Side-chain changes in an antibody Fv against a DUF3253 domain-containing protein

The starting design is an antibody Fv that sits on a DUF3253 domain-containing protein from Lecanorineae, mainly through its three heavy-chain CDR loops. No experiment stands behind the structures or binding outcomes given here; all are predictions.

Target, possibly one domain of the protein: MAEAEFHHRDVLRPHLDRLLSSRDYPKTICPSEVPRALTAAELRACGASDWRSLMPAVRDILWNMREKGEVEILQKGSLVPQGIDLGDVKGPIRARKVSSARS

Starting design: VH: EVQLVESGAEVKKPGASVKVSCKASGYTFIYYGIHWVRQAPGQRLEWMGWIARFTGDTKYSQKFQDRVTITRDTSASTAYMELSSLRSEDTAIYYCAREKPIKLYLGRLISGEYLDYWGQGTLVTVSS VL: QSALTQPASVSGSPGQSITISCTGTSSDVRSLDYVSWFQQHPGKAPKLMLYDVTKRPSGVSSRFSGSKSGNTASLTISGLQAEDEADYYCSSDAEPFVWVFGGGTKLTVL

Binder residues carry H: or L: for the heavy or light chain, and target residues have no prefix. Numbering is sequential along each chain.

In CDR-H1, H:Tyr31 and H:Tyr32 lie against Glu5. CDR-H2 spans two target loops: H:Phe54 rests on Phe6, His7 and His8, while H:Thr55 and H:Asp57 hydrogen-bond to the backbone of Gly47 and Ser49, respectively. CDR-H3 covers the helical residues Arg44 and Ala45, and Arg44 forms salt bridges with H:Glu113 and L:Asp93. This design is the first reference, meaning the best design so far, on which each variant is built.

Under H:Phe54Tyr, predicted binding to the target is far worse. The change adds only a hydroxyl to the ring that lies on Phe6, His7 and His8. A polar group may be costly to accommodate there, but the variant cannot be placed reliably on the target, so no contacts are available to confirm this.

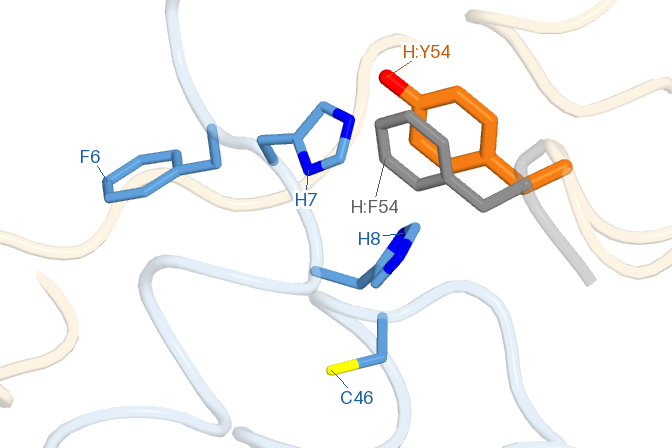
H:Phe54Tyr beside target Phe6, His7, His8 and Cys46, with the old side chain gray, the new one orange and target residues blue. In every panel, a dashed line is a polar contact in that particular model; the text follows the consensus of the predictions, so the two can differ.

With H:Phe54Tyr + H:Ile102Leu, modelled binding deteriorates sharply relative to the reference. H:Ile102 in CDR-H3 originally contacts Arg44 and Ala45, and leucine offers the same volume with different branching. Again no dependable pose emerges. The leucine fails to rescue the tyrosine, and its own effect remains unknown.

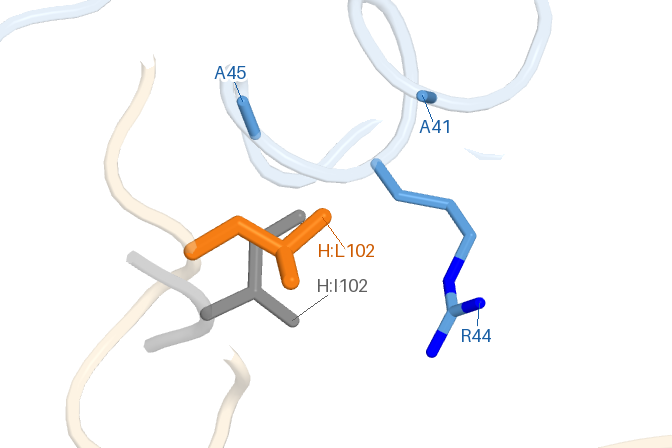
H:Ile102Leu with target Ala41, Arg44 and Ala45.

Judged against the reference, the H:Ala52Gly variant's predicted hold on the target is firmer. The CDR-H2 alanine presses against Gly47, whereas glycine only grazes it, and neighbouring H:Arg53 now packs there. Removing the methyl group plausibly lets the two loops fit together more closely. The change is carried forward.

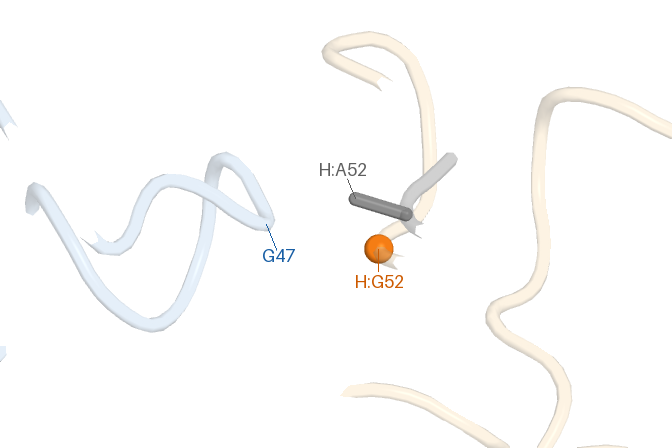
H:Ala52Gly with target Gly47.

Under H:Tyr32Lys, computed binding is worse. In the current reference this CDR-H1 tyrosine makes only glancing contact with Ala4 and Glu5. Lysine could in principle pair with the glutamate, but it finds no lasting partner on the target. The ring may help shape its own loop in a way that a flexible chain cannot.

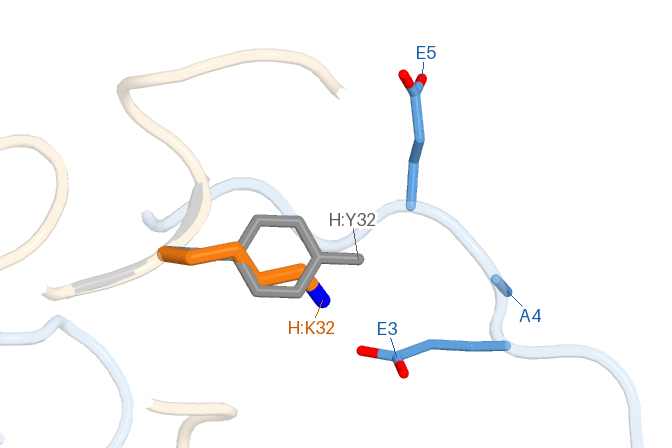
H:Tyr32Lys with target Glu3, Ala4 and Glu5.

With H:Ile102Pro + L:Ser31Asn, predicted binding improves on the reference. The isoleucine touches Ala41, Arg44 and Ala45; proline keeps only Ala45, while H:Leu109 gains contact with Ala41. A compact, rigid residue may set CDR-H3 more favorably against the helix. Neither serine nor asparagine at the CDR-L1 site engages the target consistently, but the two changes are not tested apart, so neither can take the credit. Both enter the reference.

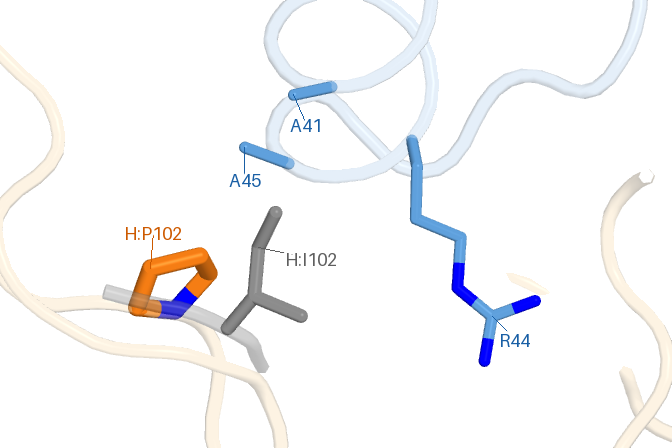
H:Ile102Pro with target Ala41, Arg44 and Ala45.

Compared with the reference, the H:Tyr105Ile + L:Asp93Glu variant has a looser modelled hold. L:Asp93 has no stable target contact in this reference, and the longer glutamate reaches Arg44 to form a salt bridge. Position H:105 has no persistent contact before or after. Elsewhere, H:Lys103 pairs with Glu3 and H:Trp50 meets Ser49, but H:Lys100 loses its salt bridge to Glu5 and H:Leu104 leaves Phe6. These losses may outweigh the gains, though which change causes them is unresolved.

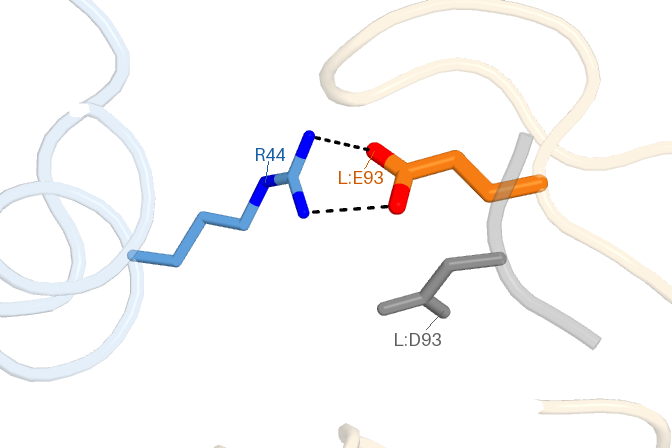
L:Asp93Glu with target Arg44.

Under H:Ser111Gly, binding is predicted to be better. Neither residue at this CDR-H3 position holds a contact with the target, yet H:Pro101, in the same loop, gains packing against Phe6. The effect is probably indirect, since glycine permits backbone angles that serine disfavors and could let the loop settle onto the target ring. This variant becomes the reference.

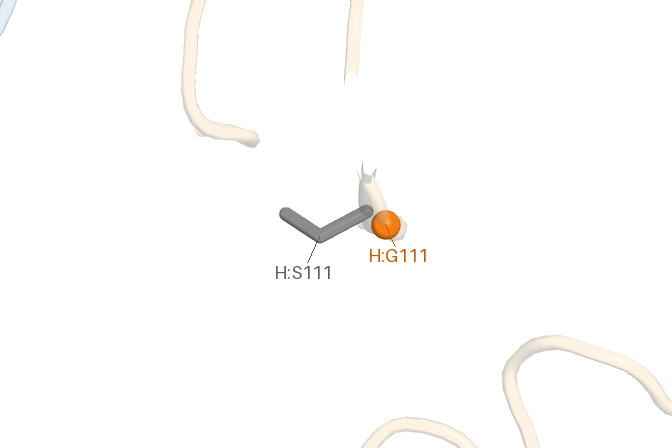
H:Ser111Gly, with no target residue near enough to be drawn.

With H:Leu104Phe, computed binding persists essentially unchanged. Both side chains reach from CDR-H3 to Phe6, Asp10 and Val11, which suggests that this patch accepts aliphatic or aromatic cover and offers little reward for extra bulk. The reference keeps leucine.

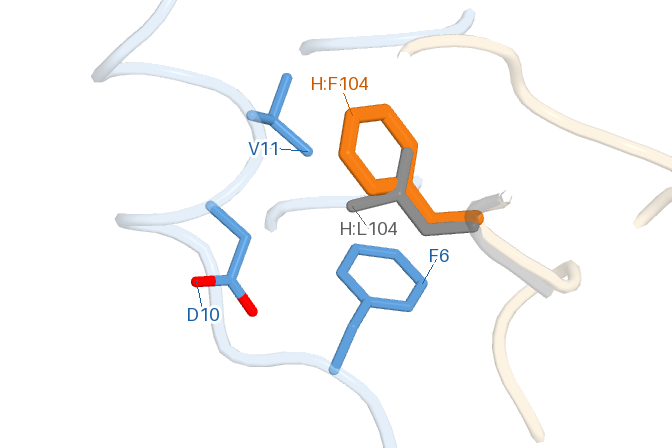
H:Leu104Phe with target Phe6, Asp10 and Val11.

Judged against the reference, the H:Pro101Lys variant's expected hold is looser. Lysine contacts Glu5 and Phe6 as proline does, but its surroundings rearrange. H:Arg53 trades a hydrogen bond to the backbone of Phe6 for one to that of Arg44, H:Tyr32 loses packing with Glu5, and H:Leu104 leaves Val11. A new salt bridge from H:Lys103 to Glu3 and packing of L:Asp93 against Arg44 do not compensate. Proline's value here may lie in restraining CDR-H3.

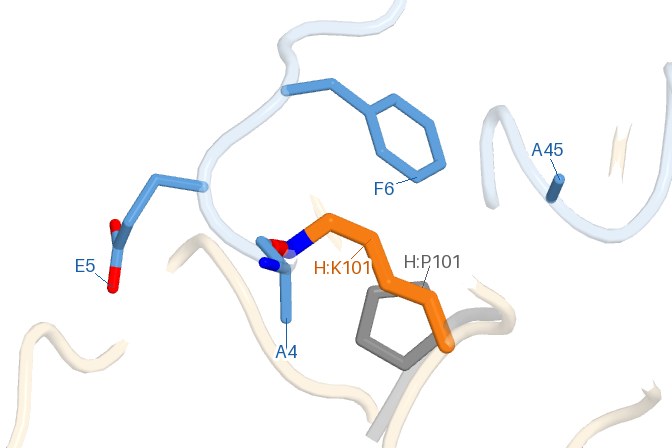
H:Pro101Lys with target Ala4, Glu5, Phe6 and Ala45.

Under H:Phe54Tyr + H:Glu113Asp, modelled binding is worse. In this background the tyrosine keeps the ring's contacts with His7 and His8 and adds a hydrogen bond to the Phe6 backbone, while the shorter aspartate retains the salt bridge to Arg44. However, H:Pro101 loses Glu5 and H:Leu109 loses Phe6. The earlier result for tyrosine alone makes it a likely contributor, although the aspartate's share is unknown.

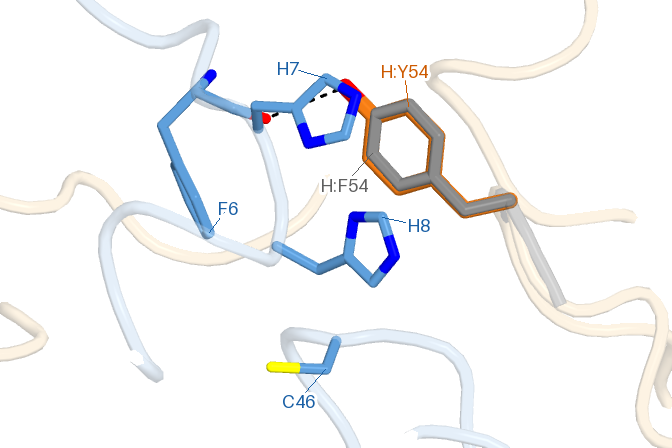
H:Phe54Tyr with target Phe6, His7, His8 and Cys46.

With H:Tyr31Val + H:Asp57Glu, predicted binding deteriorates relative to the reference. Tyrosine lies against Glu5, whereas the smaller valine merely brushes Glu5 and Phe6. Glutamate preserves the aspartate's hydrogen bonds to Ser49 and Ser53 and adds one to the Asp50 backbone. The pose shifts: H:Thr28 replaces H:Tyr32 in bonding to Glu5, and H:Arg53 moves from the Phe6 backbone to that of Arg44 while picking up Gly47. A weaker grip on Glu5 and Phe6 may explain the result, and either change could be responsible.

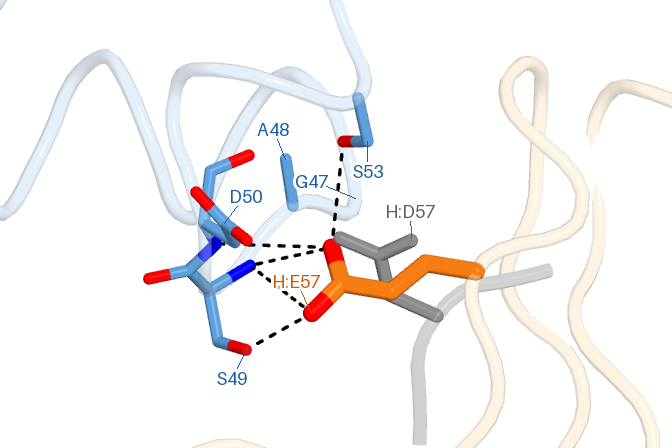
H:Asp57Glu with target Gly47, Ala48, Ser49, Asp50 and Ser53.

Set against the reference, the H:Tyr31Phe variant's computed hold is neither clearly firmer nor looser. Phenylalanine maintains the packing with Glu5 and also reaches His7, so the hydroxyl appears dispensable at this CDR-H1 site. The change is not adopted.

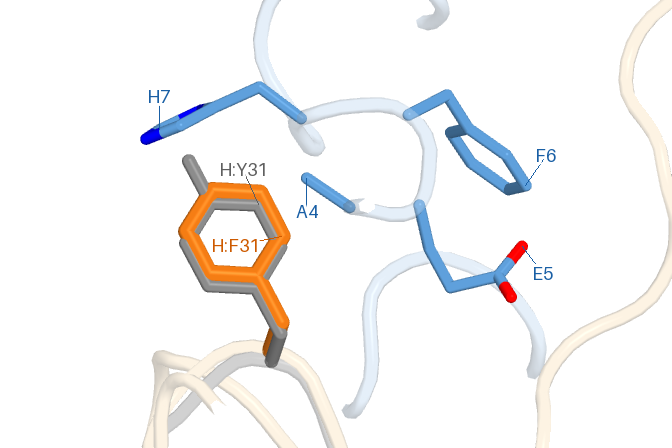
H:Tyr31Phe with target Ala4, Glu5, Phe6 and His7.

Under L:Phe97Glu, predicted binding is largely unaffected. The CDR-L3 phenylalanine lies against Leu43, Arg44 and Ser49, while glutamate forms no sustained contact, even with the positively charged Arg44. The contacts do not explain why losing the ring costs so little. Phenylalanine stays in the reference.

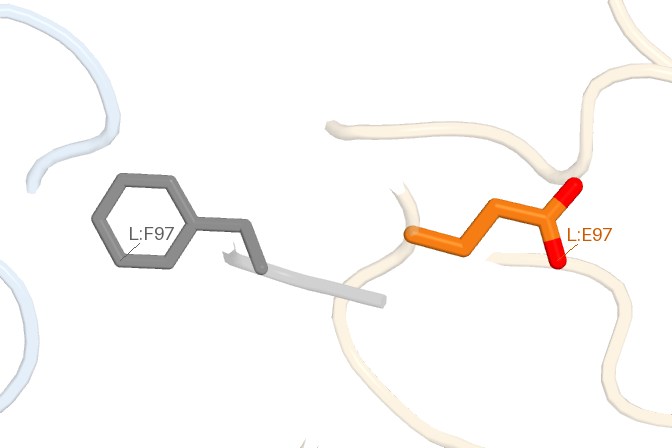
L:Phe97Glu, with the old binder laid onto the new pose and no target residue near enough to be drawn.

With H:Pro102Trp, modelled binding deteriorates. Tryptophan extends the proline's contact with Ala45 to Ala41, and H:Tyr31 gains Phe6, but H:Pro101 loses Glu5 and H:Leu104 loses Val11. The bulky ring, or the loss of proline's constraint, probably disturbs its CDR-H3 neighbours. The reference stands.

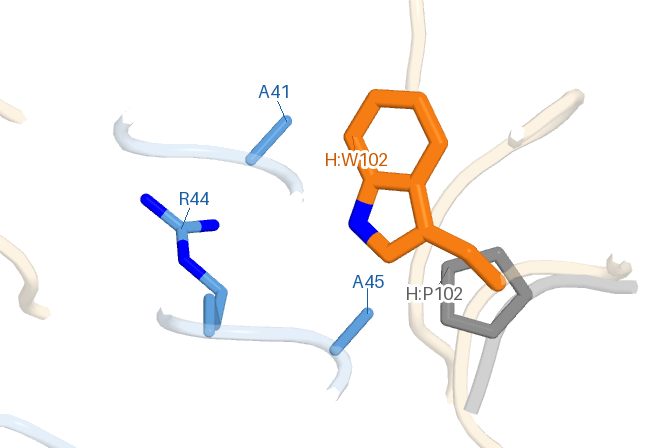
H:Pro102Trp with target Ala41, Arg44 and Ala45.

The best design overall carries H:Ala52Gly + H:Ile102Pro + H:Ser111Gly + L:Ser31Asn. It is predicted to bind far better than the starting design, and its interface is modelled with confidence.

Final design: VH: EVQLVESGAEVKKPGASVKVSCKASGYTFIYYGIHWVRQAPGQRLEWMGWIGRFTGDTKYSQKFQDRVTITRDTSASTAYMELSSLRSEDTAIYYCAREKPPKLYLGRLIGGEYLDYWGQGTLVTVSS VL: QSALTQPASVSGSPGQSITISCTGTSSDVRNLDYVSWFQQHPGKAPKLMLYDVTKRPSGVSSRFSGSKSGNTASLTISGLQAEDEADYYCSSDAEPFVWVFGGGTKLTVL

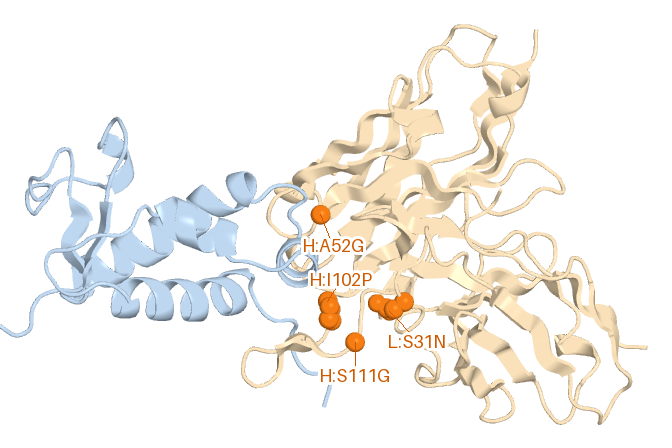
The whole final complex, with the target pale blue, the binder pale orange and the side chains that differ from the start as orange spheres.

The predictions favor a binder that engages three parts of this target together. From Glu5 to Val11, the interface uses aromatic rings at H:31 and H:32, phenylalanine at H:54, a salt bridge from H:Lys100, proline at H:101, and leucine or phenylalanine at H:104. On the helix from Ala41 to Ala45, H:Pro102 and H:Leu109 provide nonpolar cover, while the acids H:Glu99, H:Glu113 and L:Asp93 pair with Arg44. H:Arg53 links these two regions through the backbone of Phe6 and Ala45. From Gly47 to Ser53, the short polar residues H:Thr55 and H:Asp57 supply hydrogen bonds. Several of these positions are never varied alone, so their roles rest on modelled contacts.

The predicted gains accompany small residues that seem to improve loop fit: glycine at H:52 and H:111, and proline at H:102 alongside L:Asn31. The predictions disfavor tyrosine at H:54, lysine at H:32 or H:101, and tryptophan at H:102. They also argue against accepting an extra salt bridge or hydrogen bond at the price of existing contacts with Glu5, Phe6 and Val11.